Designing a minibinder against a DUF4180 domain-containing protein

A surface that mixes hydrophobic side chains with exposed backbone and charged groups poses a double problem: a binder must cover the nonpolar parts while compensating the polar ones for the water they lose. The site on this target, a bacterial DUF4180 domain-containing protein, was such a surface, formed mostly by helices.

Target sequence: MKIKVVKRNNIDVAVVSSDKVLIRDTQSALDFITTVQYETGCNNIALNKEAISDDFFILSSCIAGEILQKFINYRVRFAIYGDFSKYTSNSLKAFMHESNKGNNVYFQSTVSLAINKLSMYDC

Starting binder, a helical design of 85 residues: SPSAALAKELLEELDELEAAVDEILEKMKKKGDEEETREFGYKAWKRLDKLYKIAKKLAKQKDLEGLEKLGEVLEEFKKELDKKQ

In silico complex, binder last:
């Protein structure tokens, strides 16, 4: 796990990258949140899509809502960056698009776009 | 077990409801109201995510009465989707 803190618009963003899965359930999501908060003090976190279990994007796995709620409960604004173009489910696409209009969870195609979204608001 | 059999049926029904939501969203996209389509899809996604979680939790608990109540909730959801088609 690699962590870099980027400051933009007077907001600190923890940019995290991993070639291994870090988040697969609510416990691993909590471990991730608390580790990044402890190491950086940041409440705005960007993570590459490959570090999140593929099951997150499968509705019948039923893990996405619980995982995202952990970020909200810990007052962490969260952006996932990577290629989302392969997902064909209309309800998933609608969820991601509408989440991008909110203040808590973002799905962005690049790390630069993720940083931009997170640096517009602070928790 | 009776709770395991009912849980399997309800999870299969949830899969069918997800497919129905996706079909409705496809029709709504053709009508051209992108904001309404995305709002419906977002709410449907969140509702399905919650219902899948409830179904799996009740199955683990072997809570047959809870599963029967969930079946009623899924039937109402199906009626809502049928009105939208």
């Amino acid at each position: 796990m690699k962590i870099k803190v980027v400051k933009r618009n007077n907001i600190d963003v923890a940019v995290v990258s991993s070639d291994k899965v870090l988040i697969r359930d609510t416990q691993s999501a909590l471990d991730f949140i608390t580790t990044v908060q402890y190491e950086t003090g940041c409440n705005n976190i960007a993570l590459n899509k490959e570090a999140i279990s593929d099951d997150f994007f499968i509705l019948s796995s039923c893990i996405a809502g619980e995982i995202l709620q952990k970020f909200i409960n810990y007052r962490v604004r969260f952006a996932i960056y990577g290629d989302f173009s392969k997902y064909t489910s209309n309800s998933l696409k609608a969820f991601m698009h509408e989440s991008n209009k909110g203040n808590n969870v973002y799905f962005q195609s690049t790390v630069s776009l993720a940083i931009n979204k997170l640096s517009m608001y602070d928790c | 077990s009776p709770s395991a059999a009912l849980a399997k049926e309800l999870l299969e029904e949830l899969d069918e409801l997800e497919a129905a939501v996706d079909e409705i969203l496809e029709k709504m996209k053709k009508k051209g109201d992108e904001e309404e389509t995305r709002e419906f899809g977002y709410k449907a996604w969140k509702r399905l995510d919650k219902l899948y979680k409830i179904a799996k939790k009740l199955a683990k608990q072997k809570d047959l009465e809870g599963l029967e109540k969930l079946g009623e909730v899924l039937e109402e959801f199906k009626k809502e989707l049928d009105k939208k088609q």

On the target, L59, A64, L92 and F95 offered nonpolar surface, S60, N90 and S91 offered hydrogen bonds, and E66, E98 and K101 carried charge. All structures and effects on binding came from a predictive model's assessment of the interface, and none was measured. Each trial made replacements in the best binder so far, called the template, and was judged against it.

Trial 1. W45Y+Y52R changed aromatic residues on the binder's second helix. W45 lay against target L59, A64, S91, L92 and F95, and Y52 against target L59 and S60. The variant's predicted affinity sank far below the template's, and no reliable bound arrangement emerged. Lost hydrophobic contact was a plausible cause, although the replacements could not be judged separately.

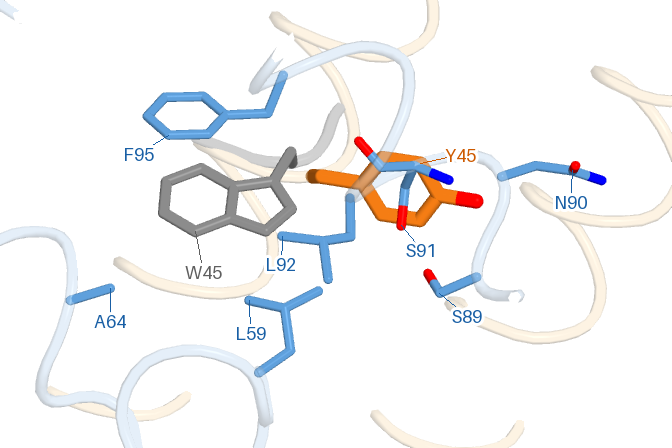
W45Y laid onto the template's pose near target L59, A64, L92 and F95, with the old side chain gray, the new one orange and target residues blue. Dashes in these pictures mark polar contacts in a single prediction; the text goes by what most predictions agree on, which may be fewer bonds.

Trial 2. In E18R+L48A+D49L+K56R, the original E18 and L48 touched target L59, D49 hydrogen-bonded to the backbone of target G65, and K56 met target S60 and C62. Introduced into the template, the set produced a large loss in computed binding. The variant could not be placed with confidence, leaving the responsible replacement unknown.

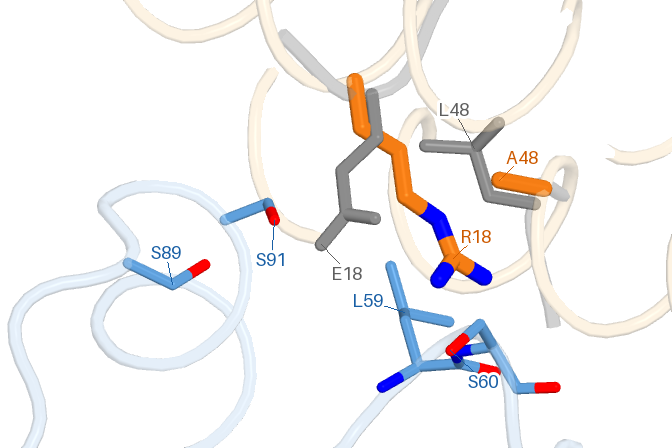
E18R and L48A laid onto the template's pose, with target L59, S60, S89 and S91.

Trial 3. K56H replaced a second-helix lysine that hydrogen-bonded to the backbone of target S60 and rested against C62. The prediction judged the change inconsequential, and the template kept lysine. Histidine preserved both interactions, which suggested that they did not depend on lysine's full length or charge.

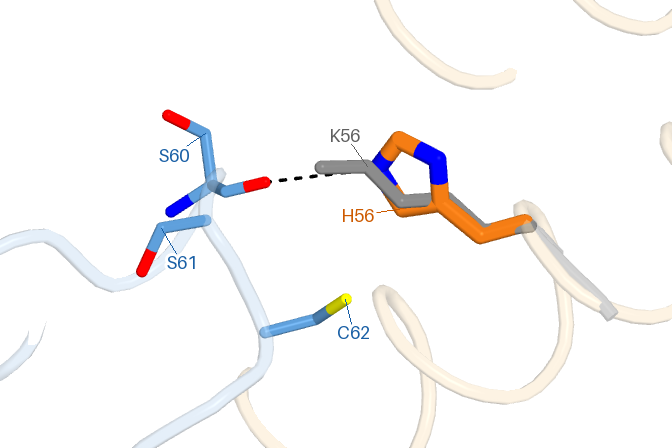
K56H beside target S60, S61 and C62.

Trial 4. D22L+R38E+Y42F+D49A spanned the first and second helices. D22 hydrogen-bonded to target N90 and S91, R38 touched target H97, Y42 lay against target F95 and E98, and D49 bonded to target G65. With these replacements, the binder was predicted to grip the target far worse. No dependable complex resulted. Leucine and alanine cannot make aspartate's side-chain hydrogen bonds, which may have contributed.

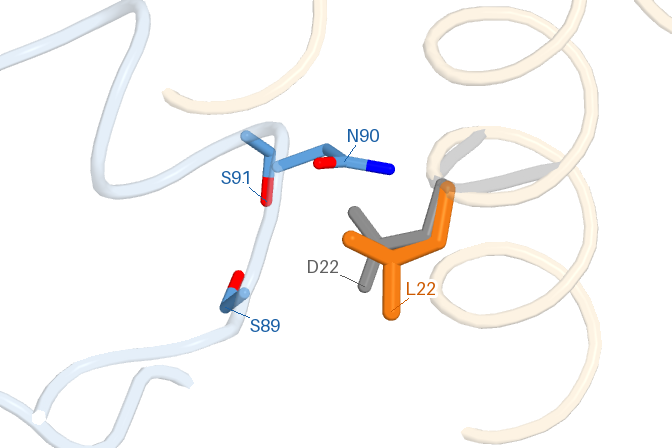
D22L laid onto the template's pose, with target S89, N90 and S91.

Trial 5. Y52W enlarged the ring that covered target L59 and S60. Modelled binding strength seemed level with the template's, so tyrosine stayed. Tryptophan reached the same residues, implying that either large aromatic face could serve and that the tyrosine hydroxyl was dispensable.

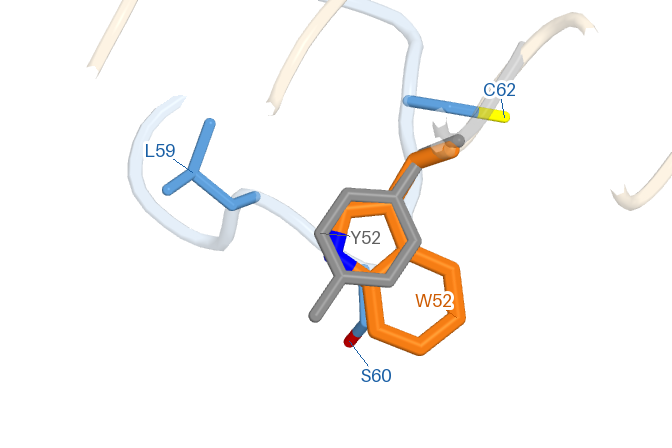
Y52W beside target L59, S60 and C62.

Trial 6. W45I put a branched aliphatic side chain in place of the indole that spanned target L59, A64, S91, L92 and F95. In the model, the binder appeared to bind far less tightly, and its position became uncertain. Hydrophobicity alone was apparently insufficient. Consistent with trial 1, this patch seemed to need the breadth of tryptophan.

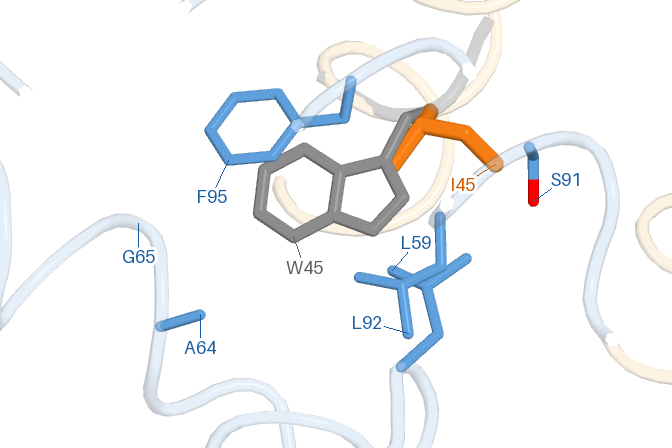
W45I laid onto the template's pose, with target L59, A64, L92 and F95.

Trial 7. D22L+Y52Q exchanged the aspartate bonded to target N90 and S91 and the ring over target L59 and S60. The variant's computed affinity fell far below the template's, with no trustworthy binding geometry. Either a nonpolar group facing hydrogen-bond donors or a polar amide facing leucine could have been responsible.

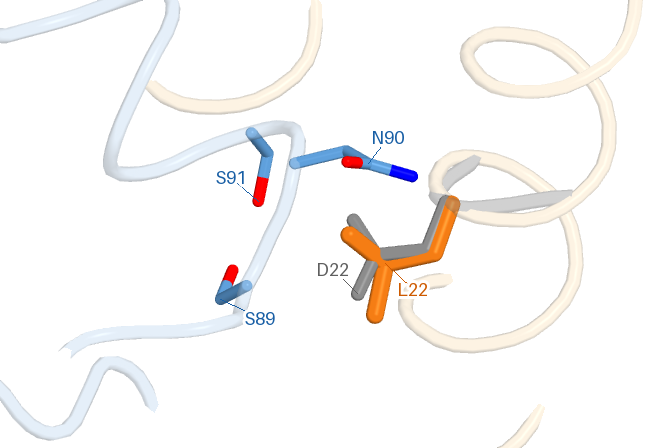
D22L overlaid on the template's pose near target S89, N90 and S91.

Trial 8. L25Y placed an aromatic ring on the first helix, where leucine sat against target N90 and S91. This replacement produced a large loss in predicted binding, and the model settled on no clear complex. The space between this helix and the target was probably too tight for tyrosine.

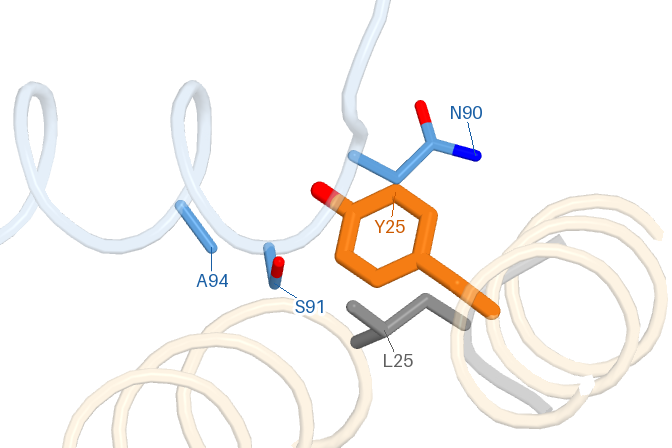
L25Y with target N90, S91 and A94.

Trial 9. Y52M substituted a flexible thioether chain for the ring against target L59 and S60. The computed verdict was detrimental. Methionine kept those contacts and reached target C62, while binder E18 gained hydrogen bonds to target S89 and S91. However, binder W45 lost target A64, and binder D49 lost its bond to target G65. The ring may have helped seat the whole second helix.

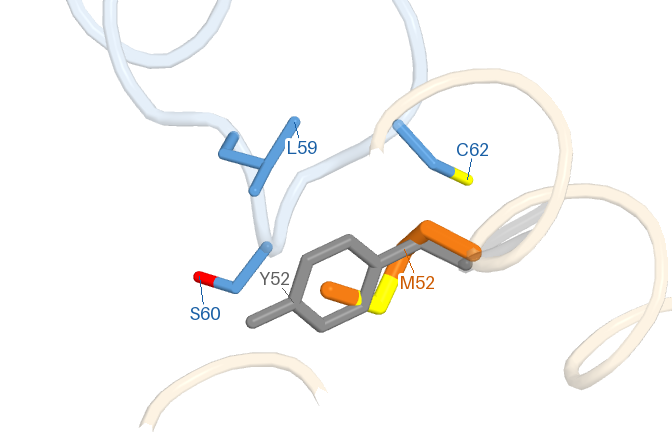
Y52M beside target L59, S60 and C62.

Trial 10. D15E+L25I altered the first helix, where D15 only grazed target S60 and L25 touched target N90 and S91. With this pair, the binder was predicted to grip the target better, and it became the template. E15 made no lasting contact and I25 kept leucine's partners, so the contacts did not explain the gain. Glutamate's greater helix propensity or a closer fit of isoleucine might have contributed.

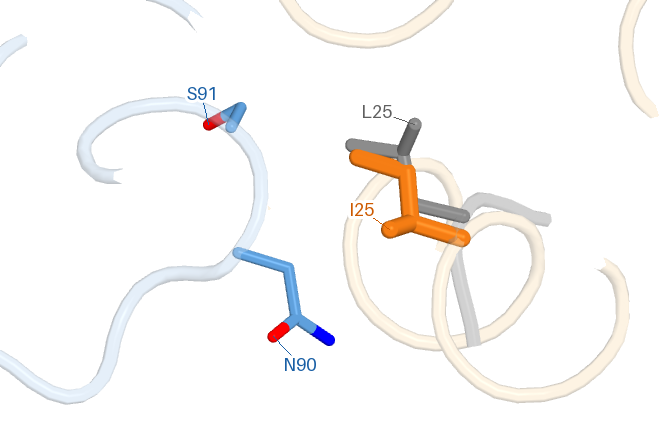
L25I with target N90 and S91.

Trial 11. R38Y replaced a second-helix arginine that touched and hydrogen-bonded to target H97 but lay near the positive charge of target K101. Predicted binding strength was far higher than the template's, and the replacement was carried forward. Tyrosine lay against target A94, H97 and E98. It probably both relieved charge repulsion and covered more of the target helix.

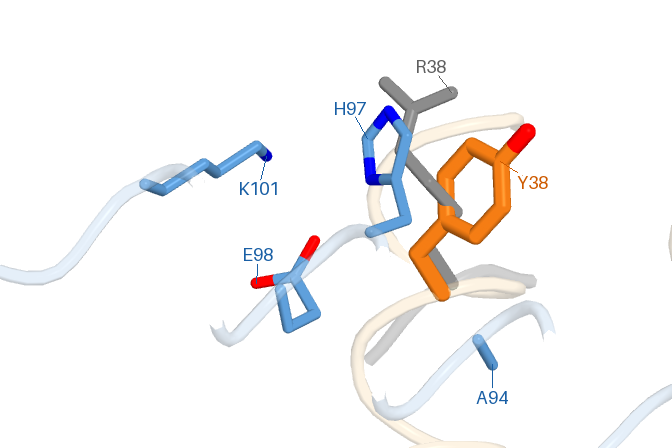
R38Y with target A94, H97, E98 and K101.

Trial 12. Y42I exchanged the ring one helical turn along, which rested on target F95 and E98. The modelled binder appeared to bind far less tightly and had no well-defined placement. Isoleucine branches close to the backbone and may have fitted poorly here, while offering nothing to make up for the lost ring.

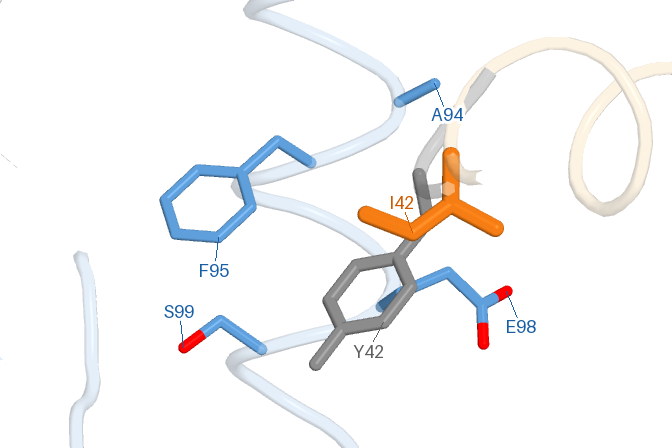
Y42I with target A94, F95, E98 and S99.

Trial 13. Y52M+E72K combined replacement of the ring over target L59 and S60 with a charge reversal on the binder's third helix, where E72 had no stable target partner. The variant's expected affinity dropped below the template's. M52 retained tyrosine's partners, and K72 gained none. The contacts gave no explanation, though the result agreed with methionine's effect alone in trial 9.

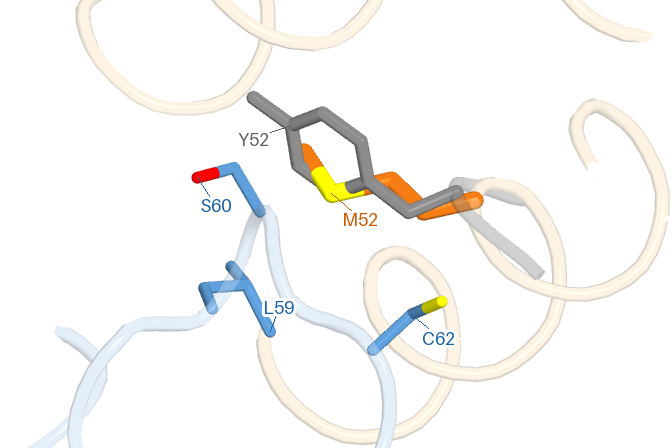
Y52M near target L59, S60 and C62.

Trial 14. R47V+D49M changed a second-helix arginine without persistent target contact and the aspartate bonded to the backbone of target G65. In the template, the pair produced a predicted loss in binding. M49 touched target L59, C62, A64 and G65, but the backbone bond disappeared, as did a hydrogen bond from binder D22 to target S91 and the contact of binder K46 with target F95. These losses may have outweighed the new packing, or valine may have weakened the helix.

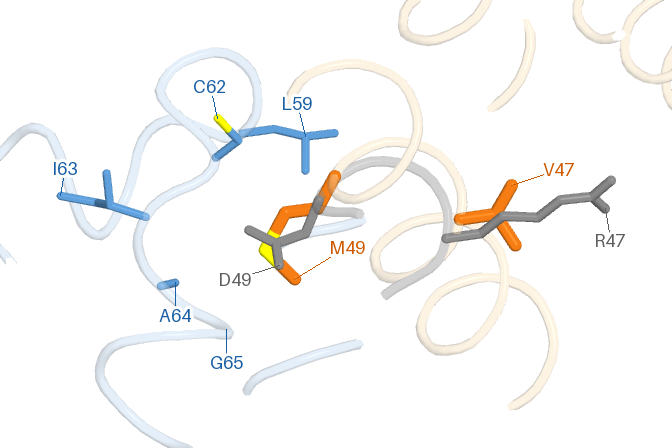
D49M and R47V with target L59, C62, A64 and G65.

Trial 15. In E18I+Y38N+E39R+K46E, the original E18 touched target L59, Y38 covered target A94, H97 and E98, E39 brushed target E98, and K46 leaned on target F95. The prediction rated the set strongly detrimental and yielded no credible complex. Given trial 11, removing Y38 was a likely contributor, but its share was not isolated.

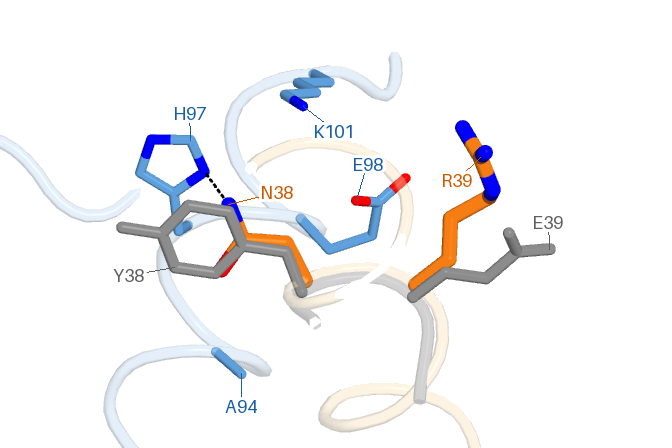
Y38N and E39R laid onto the template's pose, with target A94, H97, E98 and K101.

Trial 16. Y52H put a smaller, more polar ring where tyrosine met target L59 and S60. With it, the binder was expected to grip the target worse. Histidine touched the same residues but presumably covered them less well. Together with the tryptophan and methionine results, this pointed to a preference for a large aromatic side chain.

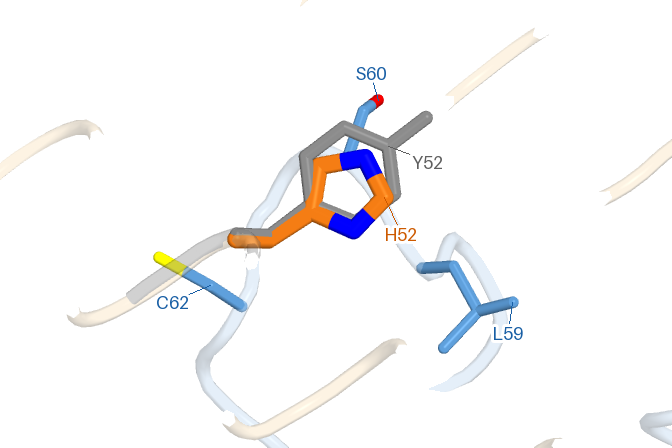
Y52H beside target L59, S60 and C62.

Trial 17. E39K+F40W+Y42A+D49Y lay entirely on the second helix. E39 skimmed target E98, F40 had no regular target contact, Y42 rested on target F95 and E98, and D49 bonded to target G65. In the prediction, the binder appeared to bind more tightly, and it became the template. Y49 lay against target L59, C62 and G65 and hydrogen-bonded to the backbone of C62, G65 and E66, while binder Y52 also reached target C62. A42 kept only target E98, and K39 and W40 added no contacts. Y49 plausibly helped by combining packing with hydrogen bonds, as methionine had not, but it was never tested alone. The ring at binder position 42 was dispensable in this setting.

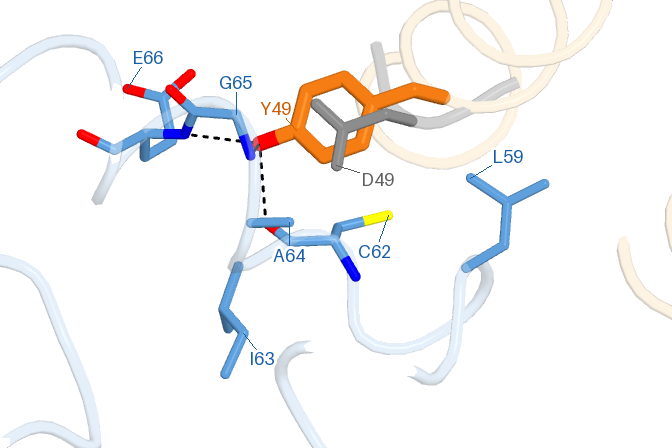
D49Y with target L59, C62, G65 and E66.

The best design came from trial 17 and carried D15E+L25I+R38Y+E39K+F40W+Y42A+D49Y. It was predicted to bind far better than the starting binder, through a confidently modelled interface.

Final sequence: SPSAALAKELLEELEELEAAVDEIIEKMKKKGDEEETYKWGAKAWKRLYKLYKIAKKLAKQKDLEGLEKLGEVLEEFKKELDKKQ

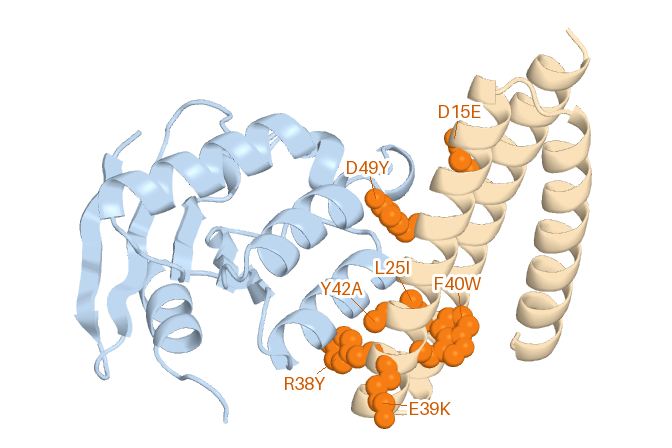
The final complex, with the target pale blue, the binder pale orange and side chains that differ from the start shown as orange spheres.

For this target, the predictions favored a row of large aromatic side chains along the binder's second helix. These were tyrosine at 38 against target A94, H97 and E98; tryptophan at 45 across the hydrophobic patch; and tyrosine or tryptophan at 52 over target L59 and S60. Tyrosine at 49, able both to pack and to bond to the target backbone, belonged to the favored combination.

Around this row, the preferred binder kept a compact aliphatic residue at 25 and a polar rim. Its D22 hydrogen-bonded to target N90 and S91, and its E26 and K29 to target N90. Its E35 and K53 formed salt bridges with target K101 and E66, respectively, and either lysine or histidine at 56 could bond to the backbone of target S60. The predictions argued against smaller side chains at 45 or 52, a bulky ring at 25, isoleucine at 42 and arginine at 38, near target K101. Leucine at 22 also looked unfavorable, although it was tried only alongside other replacements.